The target is the C4-type zinc ribbon domain-containing protein from Brevibacillus, possibly one domain of it: MLPAKRLLAWHQAKEALRAAREEQKRLEEAIAAAERRVAEKEEQLRRLPVPANPDEEIARMLLEQEWWLAKKERDDAAASYADRNGEQEPTIQQLQFDIMQLEAGLDPEFLRAYLRLSETKALPIAEVRNKCCMGCCLPLSLRKLDEWRRGKGPVFCDECDRILV

The starting binder is an antibody Fv, a heavy-chain and a light-chain variable domain, each numbered sequentially from its first residue: VH: EVQLVQSGAEVKKPGESLKISCQAFGYSFTRYFIEWIRQMPGQGLEWIGLIALAKSSTNYNENFKGQATLSADKSSSTAYLQWSSLKASDTAMYFCARFNNDDEYGKAADYWGQGTMVTVSS VL: DVVMTQTPLSLPVTPGEPASISCTSGQSLVSIYGNNLLHWYLQKPGQSPKLLIYKASNRFSGVPDRFSGSGSGTDFTLKISRVEAEDVGVYFCSQSVQPPTTFGQGTKLEIK

Predicted structure:
Amino acid sequence: MLPAKRLLAWHQAKEALRAAREEQKRLEEAIAAAERRVAEKEEQLRRLPVPANPDEEIARMLLEQEWWLAKKERDDAAASYADRNGEQEPTIQQLQFDIMQLEAGLDPEFLRAYLRLSETKALPIAEVRNKCCMGCCLPLSLRKLDEWRRGKGPVFCDECDRILV
Amino acid sequence: EVQLVQSGAEVKKPGESLKISCQAFGYSFTRYFIEWIRQMPGQGLEWIGLIALAKSSTNYNENFKGQATLSADKSSSTAYLQWSSLKASDTAMYFCARFNNDDEYGKAADYWGQGTMVTVSS
Amino acid sequence: DVVMTQTPLSLPVTPGEPASISCTSGQSLVSIYGNNLLHWYLQKPGQSPKLLIYKASNRFSGVPDRFSGSGSGTDFTLKISRVEAEDVGVYFCSQSVQPPTTFGQGTKLEIK
Repeated sequence: MLPAKRLLAWHQAKEALRAAREEQKRLEEAIAAAERRVAEKEEQLRRLPVPANPDEEIARMLLEQEWWLAKKERDDAAASYADRNGEQEPTIQQLQFDIMQLEAGLDPEFLRAYLRLSETKALPIAEVRNKCCMGCCLPLSLRKLDEWRRGKGPVFCDECDRILV
Repeated sequence: EVQLVQSGAEVKKPGESLKISCQAFGYSFTRYFIEWIRQMPGQGLEWIGLIALAKSSTNYNENFKGQATLSADKSSSTAYLQWSSLKASDTAMYFCARFNNDDEYGKAADYWGQGTMVTVSS
Repeated sequence: DVVMTQTPLSLPVTPGEPASISCTSGQSLVSIYGNNLLHWYLQKPGQSPKLLIYKASNRFSGVPDRFSGSGSGTDFTLKISRVEAEDVGVYFCSQSVQPPTTFGQGTKLEIK
């Protein structure tokens, strides 16, 4: 695999992993929020005094309904998470493995350039398409295109300084 | 609690094969890799390889390629080490360990099985 | 392979006194993310290794604070501020910067 293509594959796998982990975190937070809601209703029920009249009996029954609904919402969230996580967890693990394999073969000069640019850029690489840098969407000079096609080392966009891949 | 439980000690003759199991408890089996490390009598830890469990992707120490085979069964949360054509020099304690592939934990082997002693003698 | 060298290989210690173990590597253990991927394990007699310190200086869960790690790059140190009888065993350093994972030869800590 060419060094630039390996760098691109590594970058894409890292971005996919980040996205998958963010989704997993969102789902876990949704379950935690639902569990907190159940705990809040349980605490409210524990604090209620023994009903002394029909109005207080009705208030307790309404809170019990809210508690039951919170439990149902928690159970529904947990089922949705279990289903979604069944797909996500294997995907995350395979991405972690693929990243490990790609990292072992990264060209040091390309990696050094990537890490340097990452200090100031969220996206330090750009694909070349239709003779344009896809990072800034501006045309590349014929000299830059020739440099990029030869593939001797990292080549940088004149306008945005991203590594051309 | 996180626990890795390995199969029991084995006594083998040269040329025989080996299959050791490592059953995982107390965590999501597919969130971590499993590593295999051996310790020959007298000292020295040798990394055999690791397995990512989702698609059984493996990475082997070159010294053991062709001899060691790693596999896993997700339904039973169990990883396996197979060793073909044992030699007397393969006498060692064999460990499985959970490989923490999160960069925050430094890619360390955080929990280890109890070990499986394998003795290969005539 | 990354060569890991420990000194001393044998460390007799009087209980209550400090101990120090050195680990040096043949190349930098700094990952592309800036972490020192150097770990310390203790193998007590008859037991499997257990993680003590990860990323050079971080104590793993349940490890007493008398254990501390320091160092960066190629030179690392494990310190025990006050050795106790339960600290007897073989200490290993290990790197996970690149495959294969490699280990130091081990330092056998014994009570005098």

Every structure and every outcome below is computed, with the modelled binding interface as the basis for judgement; nothing here is measured.

The antibody sits against helices of the target. In the starting model, heavy-chain CDR-H1 faces an acidic patch: Arg31 forms salt bridges with the target's Glu28 and Glu89, while Ser28 and Thr30 hydrogen-bond to Glu89. CDR-H1 and CDR-H2 together cover the target's Gln93, Gln94, Phe97 and Met100, with heavy-chain Phe33, Leu50 and Ala52 packed in the middle. Heavy-chain Lys107, in CDR-H3, pairs with the target's Glu103. The light-chain contributes less, mainly Ile32 against the target's Trp10 and Leu111 and Tyr33 hydrogen-bonded to Glu103. Each mutant is compared with the baseline, the best design so far.

## Mutant 1: heavy-chain Asn101Tyr + light-chain Pro99Ile

Both substitutions lie in third CDR loops. In the baseline, here the starting design, heavy-chain Asn101 makes only marginal contact with the target's Gln96, and light-chain Pro99 has no lasting contact. Predicted affinity after the two substitutions stands above that of the baseline, and the mutant becomes the new baseline. Tyr101 now packs against the target's Gln96 and Met100, and Ile99 also reaches Met100. A likely reason is that larger, more hydrophobic side chains cover the exposed methionine better, though the pair cannot be separated.

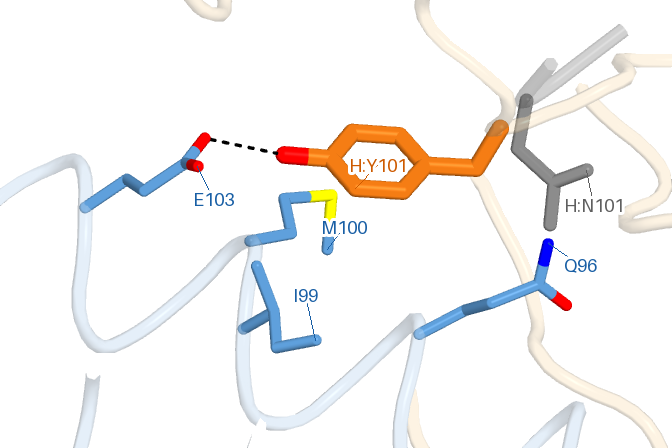
Heavy-chain Asn101Tyr, with the old side chain in gray, the new one in orange and the target's Gln96, Ile99, Met100 and Glu103 in blue. These views use one predicted model apiece and draw its polar contacts as dashes; the discussion ignores those that don't recur across predictions.

## Mutant 2: heavy-chain Ala52Ser + Thr58Met

Both positions are in CDR-H2. Ala52 packs against the target's Gln93 and Phe97, and Thr58 lies at the edge of Phe97. Under this pair, the interface with the target is predicted to become much weaker, so the baseline stays. The model does not settle on a placement for either new side chain, so no contacts can be read for them. Serine is more polar than alanine and methionine is bulkier than threonine; either change may disturb the packing near Phe97, but which one matters is unresolved.

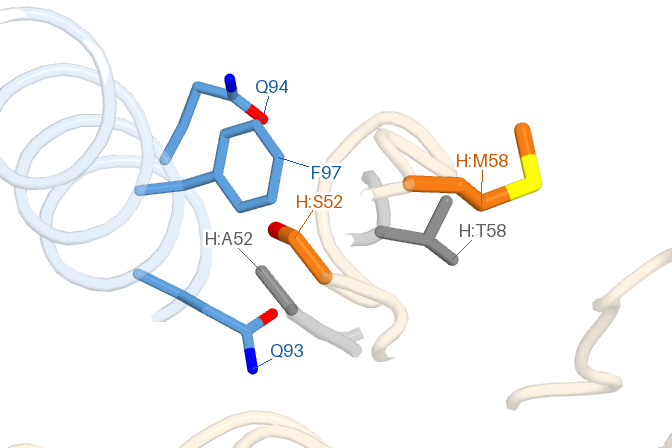
Heavy-chain Ala52Ser and Thr58Met beside the target's Gln93, Gln94 and Phe97.

## Mutant 3: heavy-chain Ser57Gly + light-chain Tyr33Gln

Heavy-chain Ser57, in CDR-H2, hydrogen-bonds to the target's Gln94 and packs on Phe97. Light-chain Tyr33, in CDR-L1, now has only loose contact with the target's Trp10, Lys14 and Glu103. The prediction for this pair in the binder: it weakens binding to the target, and the baseline is kept. Gly57 merely grazes Phe97, and Gln33 has no lasting contact. Heavy-chain Thr30 also loses its hydrogen bond to Glu89, while heavy-chain Asp103 gains a salt bridge with the target's Arg21. The lost contacts may outweigh the gain, but the cost cannot be assigned to either substitution.

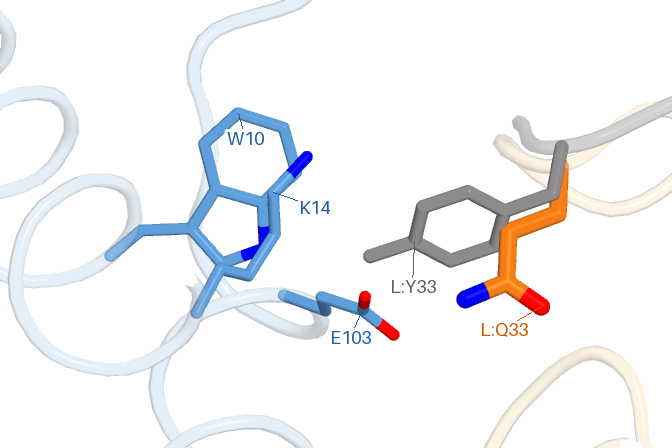
Light-chain Tyr33Gln near the target's Trp10, Lys14 and Glu103.

## Mutant 4: heavy-chain Leu53Pro

Leu53 is in CDR-H2, where its backbone hydrogen-bonds to the target's Gln93; its side chain makes no listed contact. In this binder, Leu53Pro is predicted to boost binding, and it is carried forward into the new baseline. Pro53 touches Gln93 only lightly and the backbone hydrogen bond is gone, while heavy-chain Arg31 gains a hydrogen bond to the target's Tyr81. Contacts at position 53 itself do not explain the gain. Proline's rigidity may help hold the loop in a suitable shape.

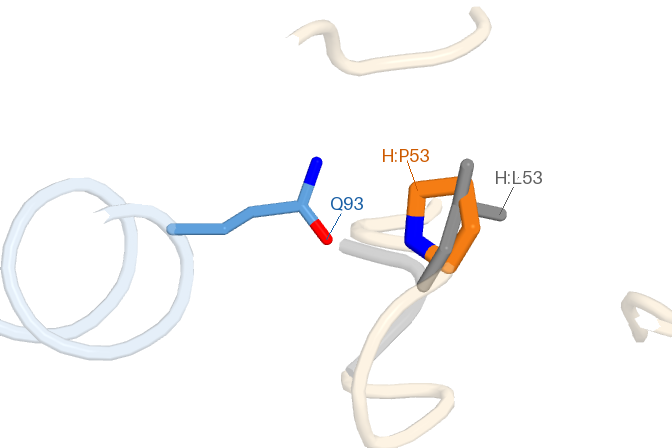
Heavy-chain Leu53Pro beside the target's Gln93.

## Mutant 5: heavy-chain Tyr32Phe

Tyr32, in CDR-H1, meets the target through its backbone, which hydrogen-bonds to Gln93. Predicted affinity after Tyr32Phe stands about level with that of the baseline, which is retained. Phe32 keeps the same backbone hydrogen bond, and neighboring Phe33 additionally packs on the target's Met100. Only the side chain's hydroxyl is removed, and it seems to contribute little here.

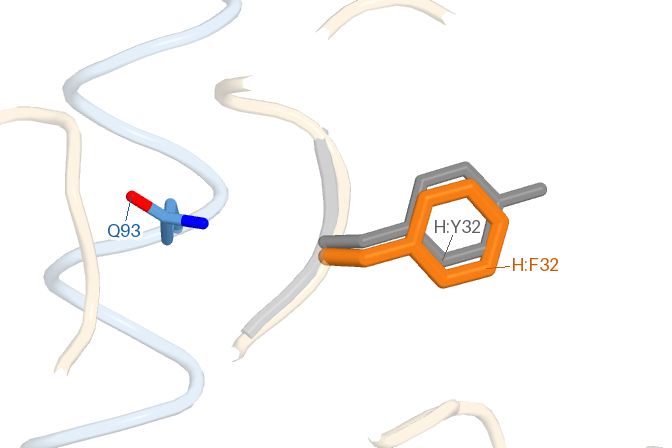
Heavy-chain Tyr32Phe beside the target's Gln93.

## Mutant 6: heavy-chain Tyr32Phe + Asp110Pro

Tyr32 again offers its backbone hydrogen bond to the target's Gln93. Asp110, in CDR-H3, has no lasting contact with the target. Under this pair, the interface is expected to become neither clearly stronger nor weaker, and the baseline stays. Phe32 preserves its bond and Pro110 remains without contact. Elsewhere, heavy-chain Asp102 gains a hydrogen bond to Gln96 and Tyr101 packs on Ile99, but Lys107 loses its salt bridge with Glu103 and light-chain Ile99 leaves Met100. These gains and losses may roughly cancel.

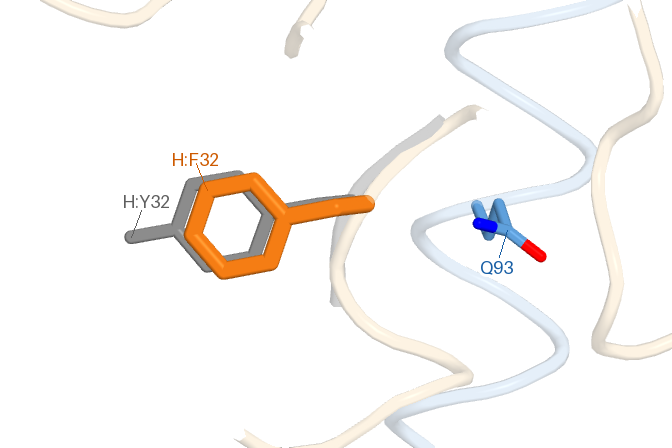
Heavy-chain Tyr32Phe, from the double mutant, beside the target's Gln93.

## Mutant 7: heavy-chain Ser57Gly

This substitution now stands alone. Ser57 hydrogen-bonds to the target's Gln94 and packs on Phe97. The prediction for Ser57Gly in the binder: it leaves binding to the target about as it is, and the baseline is unchanged. Gly57 keeps only a slight touch on Phe97, and heavy-chain Leu50 and Asn59 also lose their packing there. The lost contacts would suggest a penalty, yet none is predicted; the serine's small polar side chain may therefore add little.

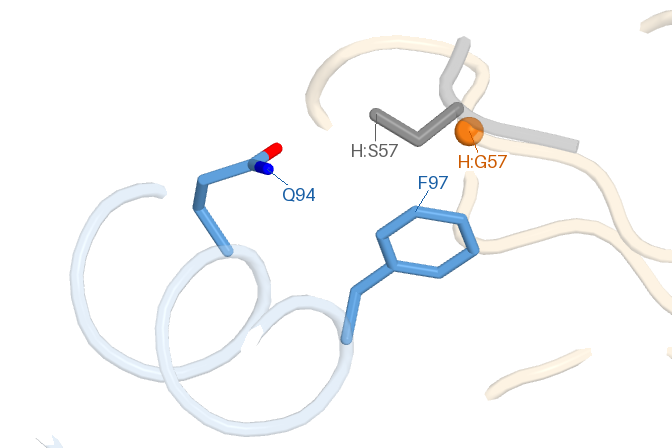
Heavy-chain Ser57Gly near the target's Gln94 and Phe97.

## Mutant 8: heavy-chain Tyr32Phe + Ser57Gly

Here Tyr32, with its backbone bond to the target's Gln93, and Ser57, with its contacts to Gln94 and Phe97, change together. In this binder, the pair is not predicted to alter binding appreciably, and the baseline stays. Phe32 retains the backbone bond, Gly57 only skims Phe97, and heavy-chain Asn59 no longer packs there. The result matches those of the two single mutants, suggesting that neither side chain is critical.

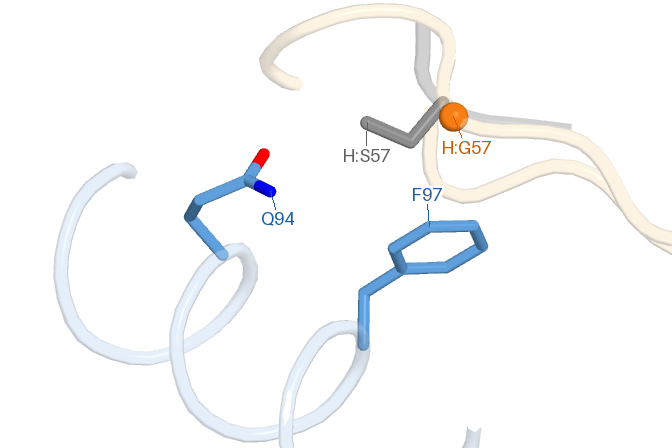
Heavy-chain Ser57Gly, from the double mutant, near the target's Gln94 and Phe97.

## Mutant 9: light-chain Tyr33Asp

Tyr33, in CDR-L1, has weak contact with the target's Trp10, Lys14 and Glu103. Predicted affinity after Tyr33Asp stands about level with that of the baseline, which is kept. Asp33 has no lasting contact. On the heavy-chain, Ser28 loses its hydrogen bond to Glu89 and Arg31 its salt bridge with Glu28, while Phe33 and Phe99 pack on the target's Met100. The tyrosine probably contributes little, since its contacts were already slight.

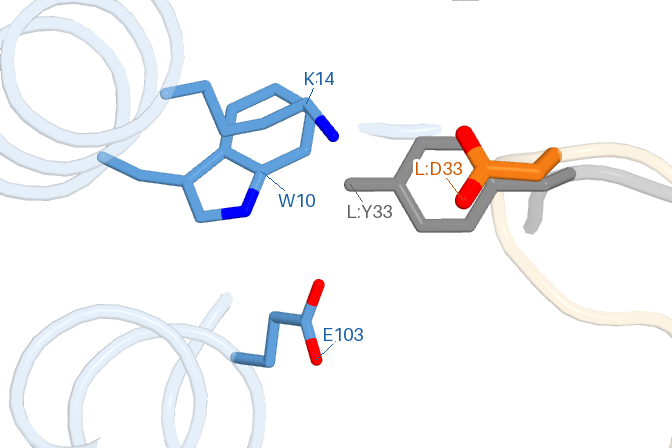
Light-chain Tyr33Asp near the target's Trp10, Lys14 and Glu103.

## Mutant 10: heavy-chain Tyr32Phe + light-chain Thr101Leu

Heavy-chain Tyr32 holds the target's Gln93 through its backbone, and light-chain Thr101, in CDR-L3, has no lasting contact. Under this pair, the interface is predicted to remain about as strong as before, so the baseline stands. Phe32 keeps its bond and Leu101 gains no contact; heavy-chain Asp102 loses its salt bridge with the target's Arg21. Leucine's added hydrophobic bulk probably brings nothing because it does not reach the target.

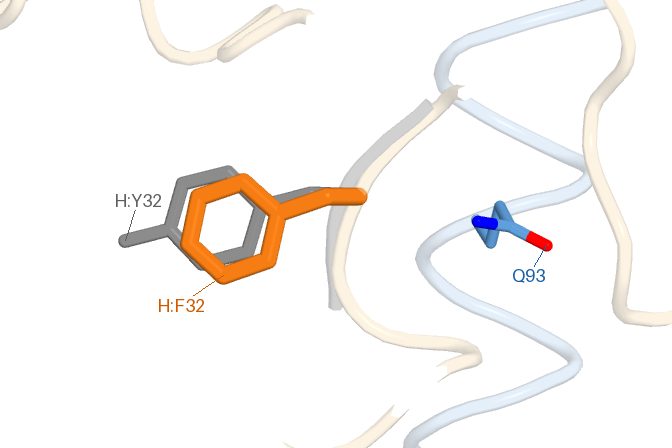
Heavy-chain Tyr32Phe, from the double mutant, beside the target's Gln93.

## Mutant 11: heavy-chain Glu104Asp

Glu104 is in CDR-H3 and has no lasting contact with the target. The prediction for Glu104Asp in the binder: it leaves binding about as it is, and the baseline is retained. Asp104 also stays out of contact. Nearby, the salt bridges of heavy-chain Asp102 with Arg21 and Lys107 with Glu103 disappear, while Phe33 and Phe99 pack on Met100. The substitution keeps the negative charge and only shortens the side chain, which may be why little changes overall.

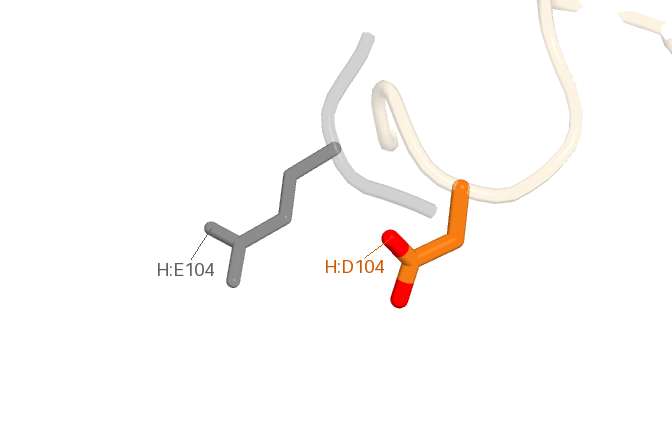
Heavy-chain Glu104Asp, with no target residue close enough to be drawn.

## Mutant 12: heavy-chain Phe33Leu + Tyr101Trp

Phe33, in CDR-H1, packs on the target's Gln93, Gln96 and Phe97. Tyr101, in CDR-H3, packs on Gln96 and Met100 and hydrogen-bonds to Glu103. In this binder, the pair is predicted to reduce binding severely, and the baseline stays. Leu33 reaches only Gln93, and Trp101 only Gln96. Heavy-chain Arg31 also loses Tyr81, and Asp102 loses Arg21. Leucine lacks phenylalanine's aromatic ring and tryptophan lacks tyrosine's hydroxyl, so both may contribute; their shares are unknown.

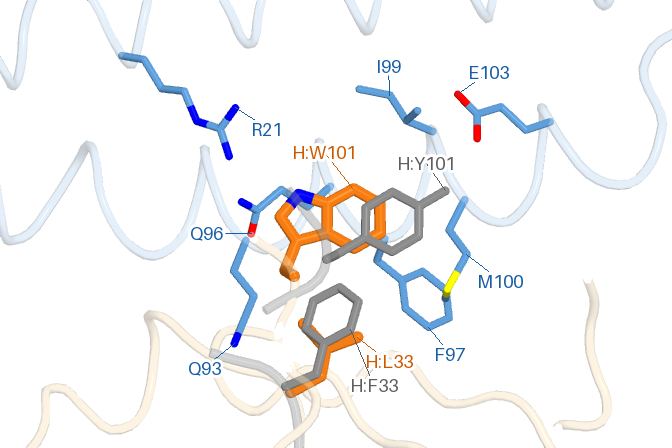
Heavy-chain Phe33Leu and Tyr101Trp among the target's Arg21, Gln93, Gln96, Phe97, Ile99, Met100 and Glu103.

## Mutant 13: heavy-chain Arg31Phe + Ser57Arg

Arg31, in CDR-H1, forms salt bridges with the target's Glu28 and Glu89 and a hydrogen bond to Tyr81. Ser57, in CDR-H2, contacts Gln94 and Phe97. Predicted affinity after both substitutions stands below that of the baseline, which is kept. Phe31 only packs on Glu89, whereas Arg57 gains a salt bridge with the target's Asp98 and a hydrogen bond to Gln101. Removing the positive charge from the acidic patch is a plausible cause, though the pair leaves this unproven.

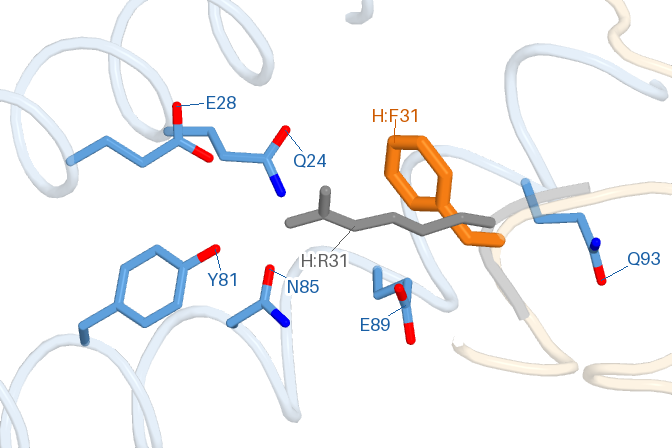
Heavy-chain Arg31Phe near the target's Gln24, Glu28, Tyr81, Asn85, Glu89 and Gln93.

## Mutant 14: heavy-chain Ala54Ile + light-chain Ile32Val

Heavy-chain Ala54, in CDR-H2, packs on the target's Pro90 and Gln93 and hydrogen-bonds to Gln93 through its backbone. Light-chain Ile32, in CDR-L1, packs on Trp10 and Leu111. Under this pair, the interface is predicted to become much weaker, and the baseline stays. Ile54 keeps the old contacts and adds Glu89, and Val32 keeps both of its own. However, heavy-chain Ser28 loses Glu89, and Arg31 loses Glu28 and Tyr81. The extra bulk at position 54 may disturb this neighboring network, but the pair does not isolate it.

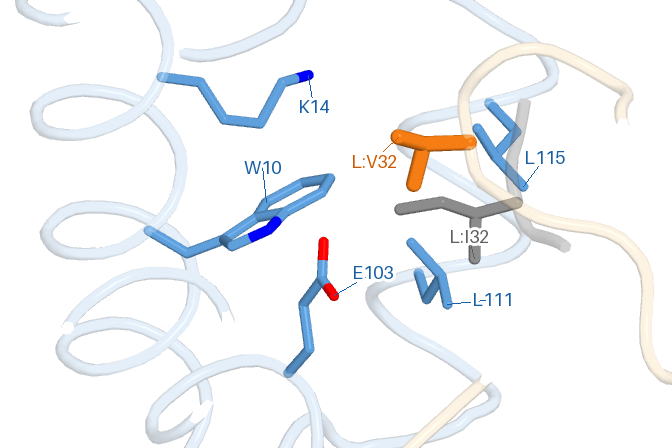
Light-chain Ile32Val near the target's Trp10, Lys14, Glu103, Leu111 and Leu115.

## Mutant 15: heavy-chain Thr30Leu

Thr30, in CDR-H1, hydrogen-bonds to the target's Glu89 and, through its backbone, to Gln93. The prediction for Thr30Leu in the binder: it leaves binding to the target about as it is, and the baseline is unchanged. Leu30 packs on Glu89 in place of the hydrogen bond and retains the backbone bond. Hydrophobic contact may compensate for the lost polar one.

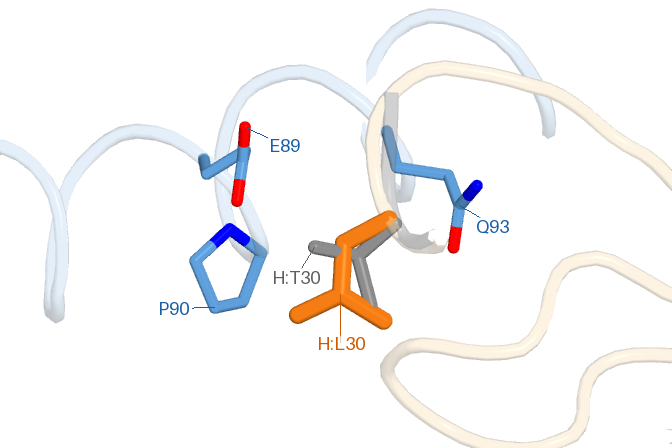
Heavy-chain Thr30Leu near the target's Glu89, Pro90 and Gln93.

## Overall best

The best design is the mutant carrying heavy-chain Asn101Tyr and Leu53Pro with light-chain Pro99Ile. It is predicted to bind far better than the starting design, with moderate confidence in its modelled interface: VH: EVQLVQSGAEVKKPGESLKISCQAFGYSFTRYFIEWIRQMPGQGLEWIGLIAPAKSSTNYNENFKGQATLSADKSSSTAYLQWSSLKASDTAMYFCARFNYDDEYGKAADYWGQGTMVTVSS VL: DVVMTQTPLSLPVTPGEPASISCTSGQSLVSIYGNNLLHWYLQKPGQSPKLLIYKASNRFSGVPDRFSGSGSGTDFTLKISRVEAEDVGVYFCSQSVQIPTTFGQGTKLEIK

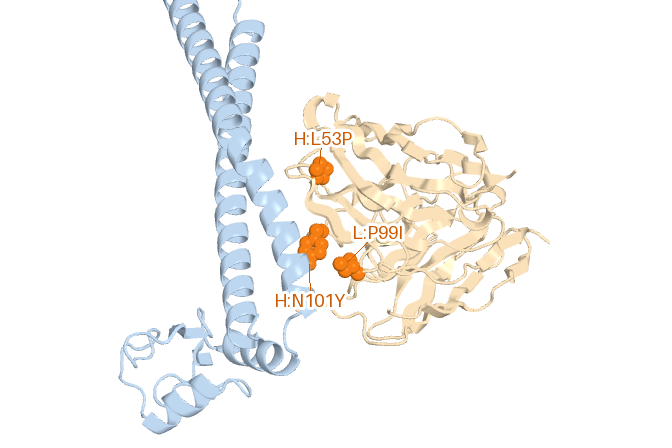
The whole final complex, with the target in pale blue, the binder in pale orange and the side chains that differ from the start as orange spheres.

## What this target wants from a binder

The predictions favor a heavy-chain that carries most of the interface. Against the target's Glu28 and Glu89, they favor a positive side chain at position 31, although its loss was tested only alongside another substitution. Around Gln96, Phe97 and Met100, they favor aromatic residues, phenylalanine at 33 and tyrosine at 101, with isoleucine at light-chain 99 as a modest hydrophobic partner. Again, these come from paired substitutions.

In CDR-H2, proline at 53 has the clearest support, having been tested alone. Small residues at 52 and 54 appear prudent, since both pairs that altered them are predicted to be much worse. Heavy-chain positions 30, 32 and 57 tolerate leucine, phenylalanine and glycine respectively, and light-chain 33 tolerates aspartate. Positions without target contact, such as heavy-chain 104, offer little to gain from the changes tried. What to avoid, on these predictions, is giving up the charge facing the acidic patch, trimming the aromatic packing, or crowding the tight CDR-H2 surface.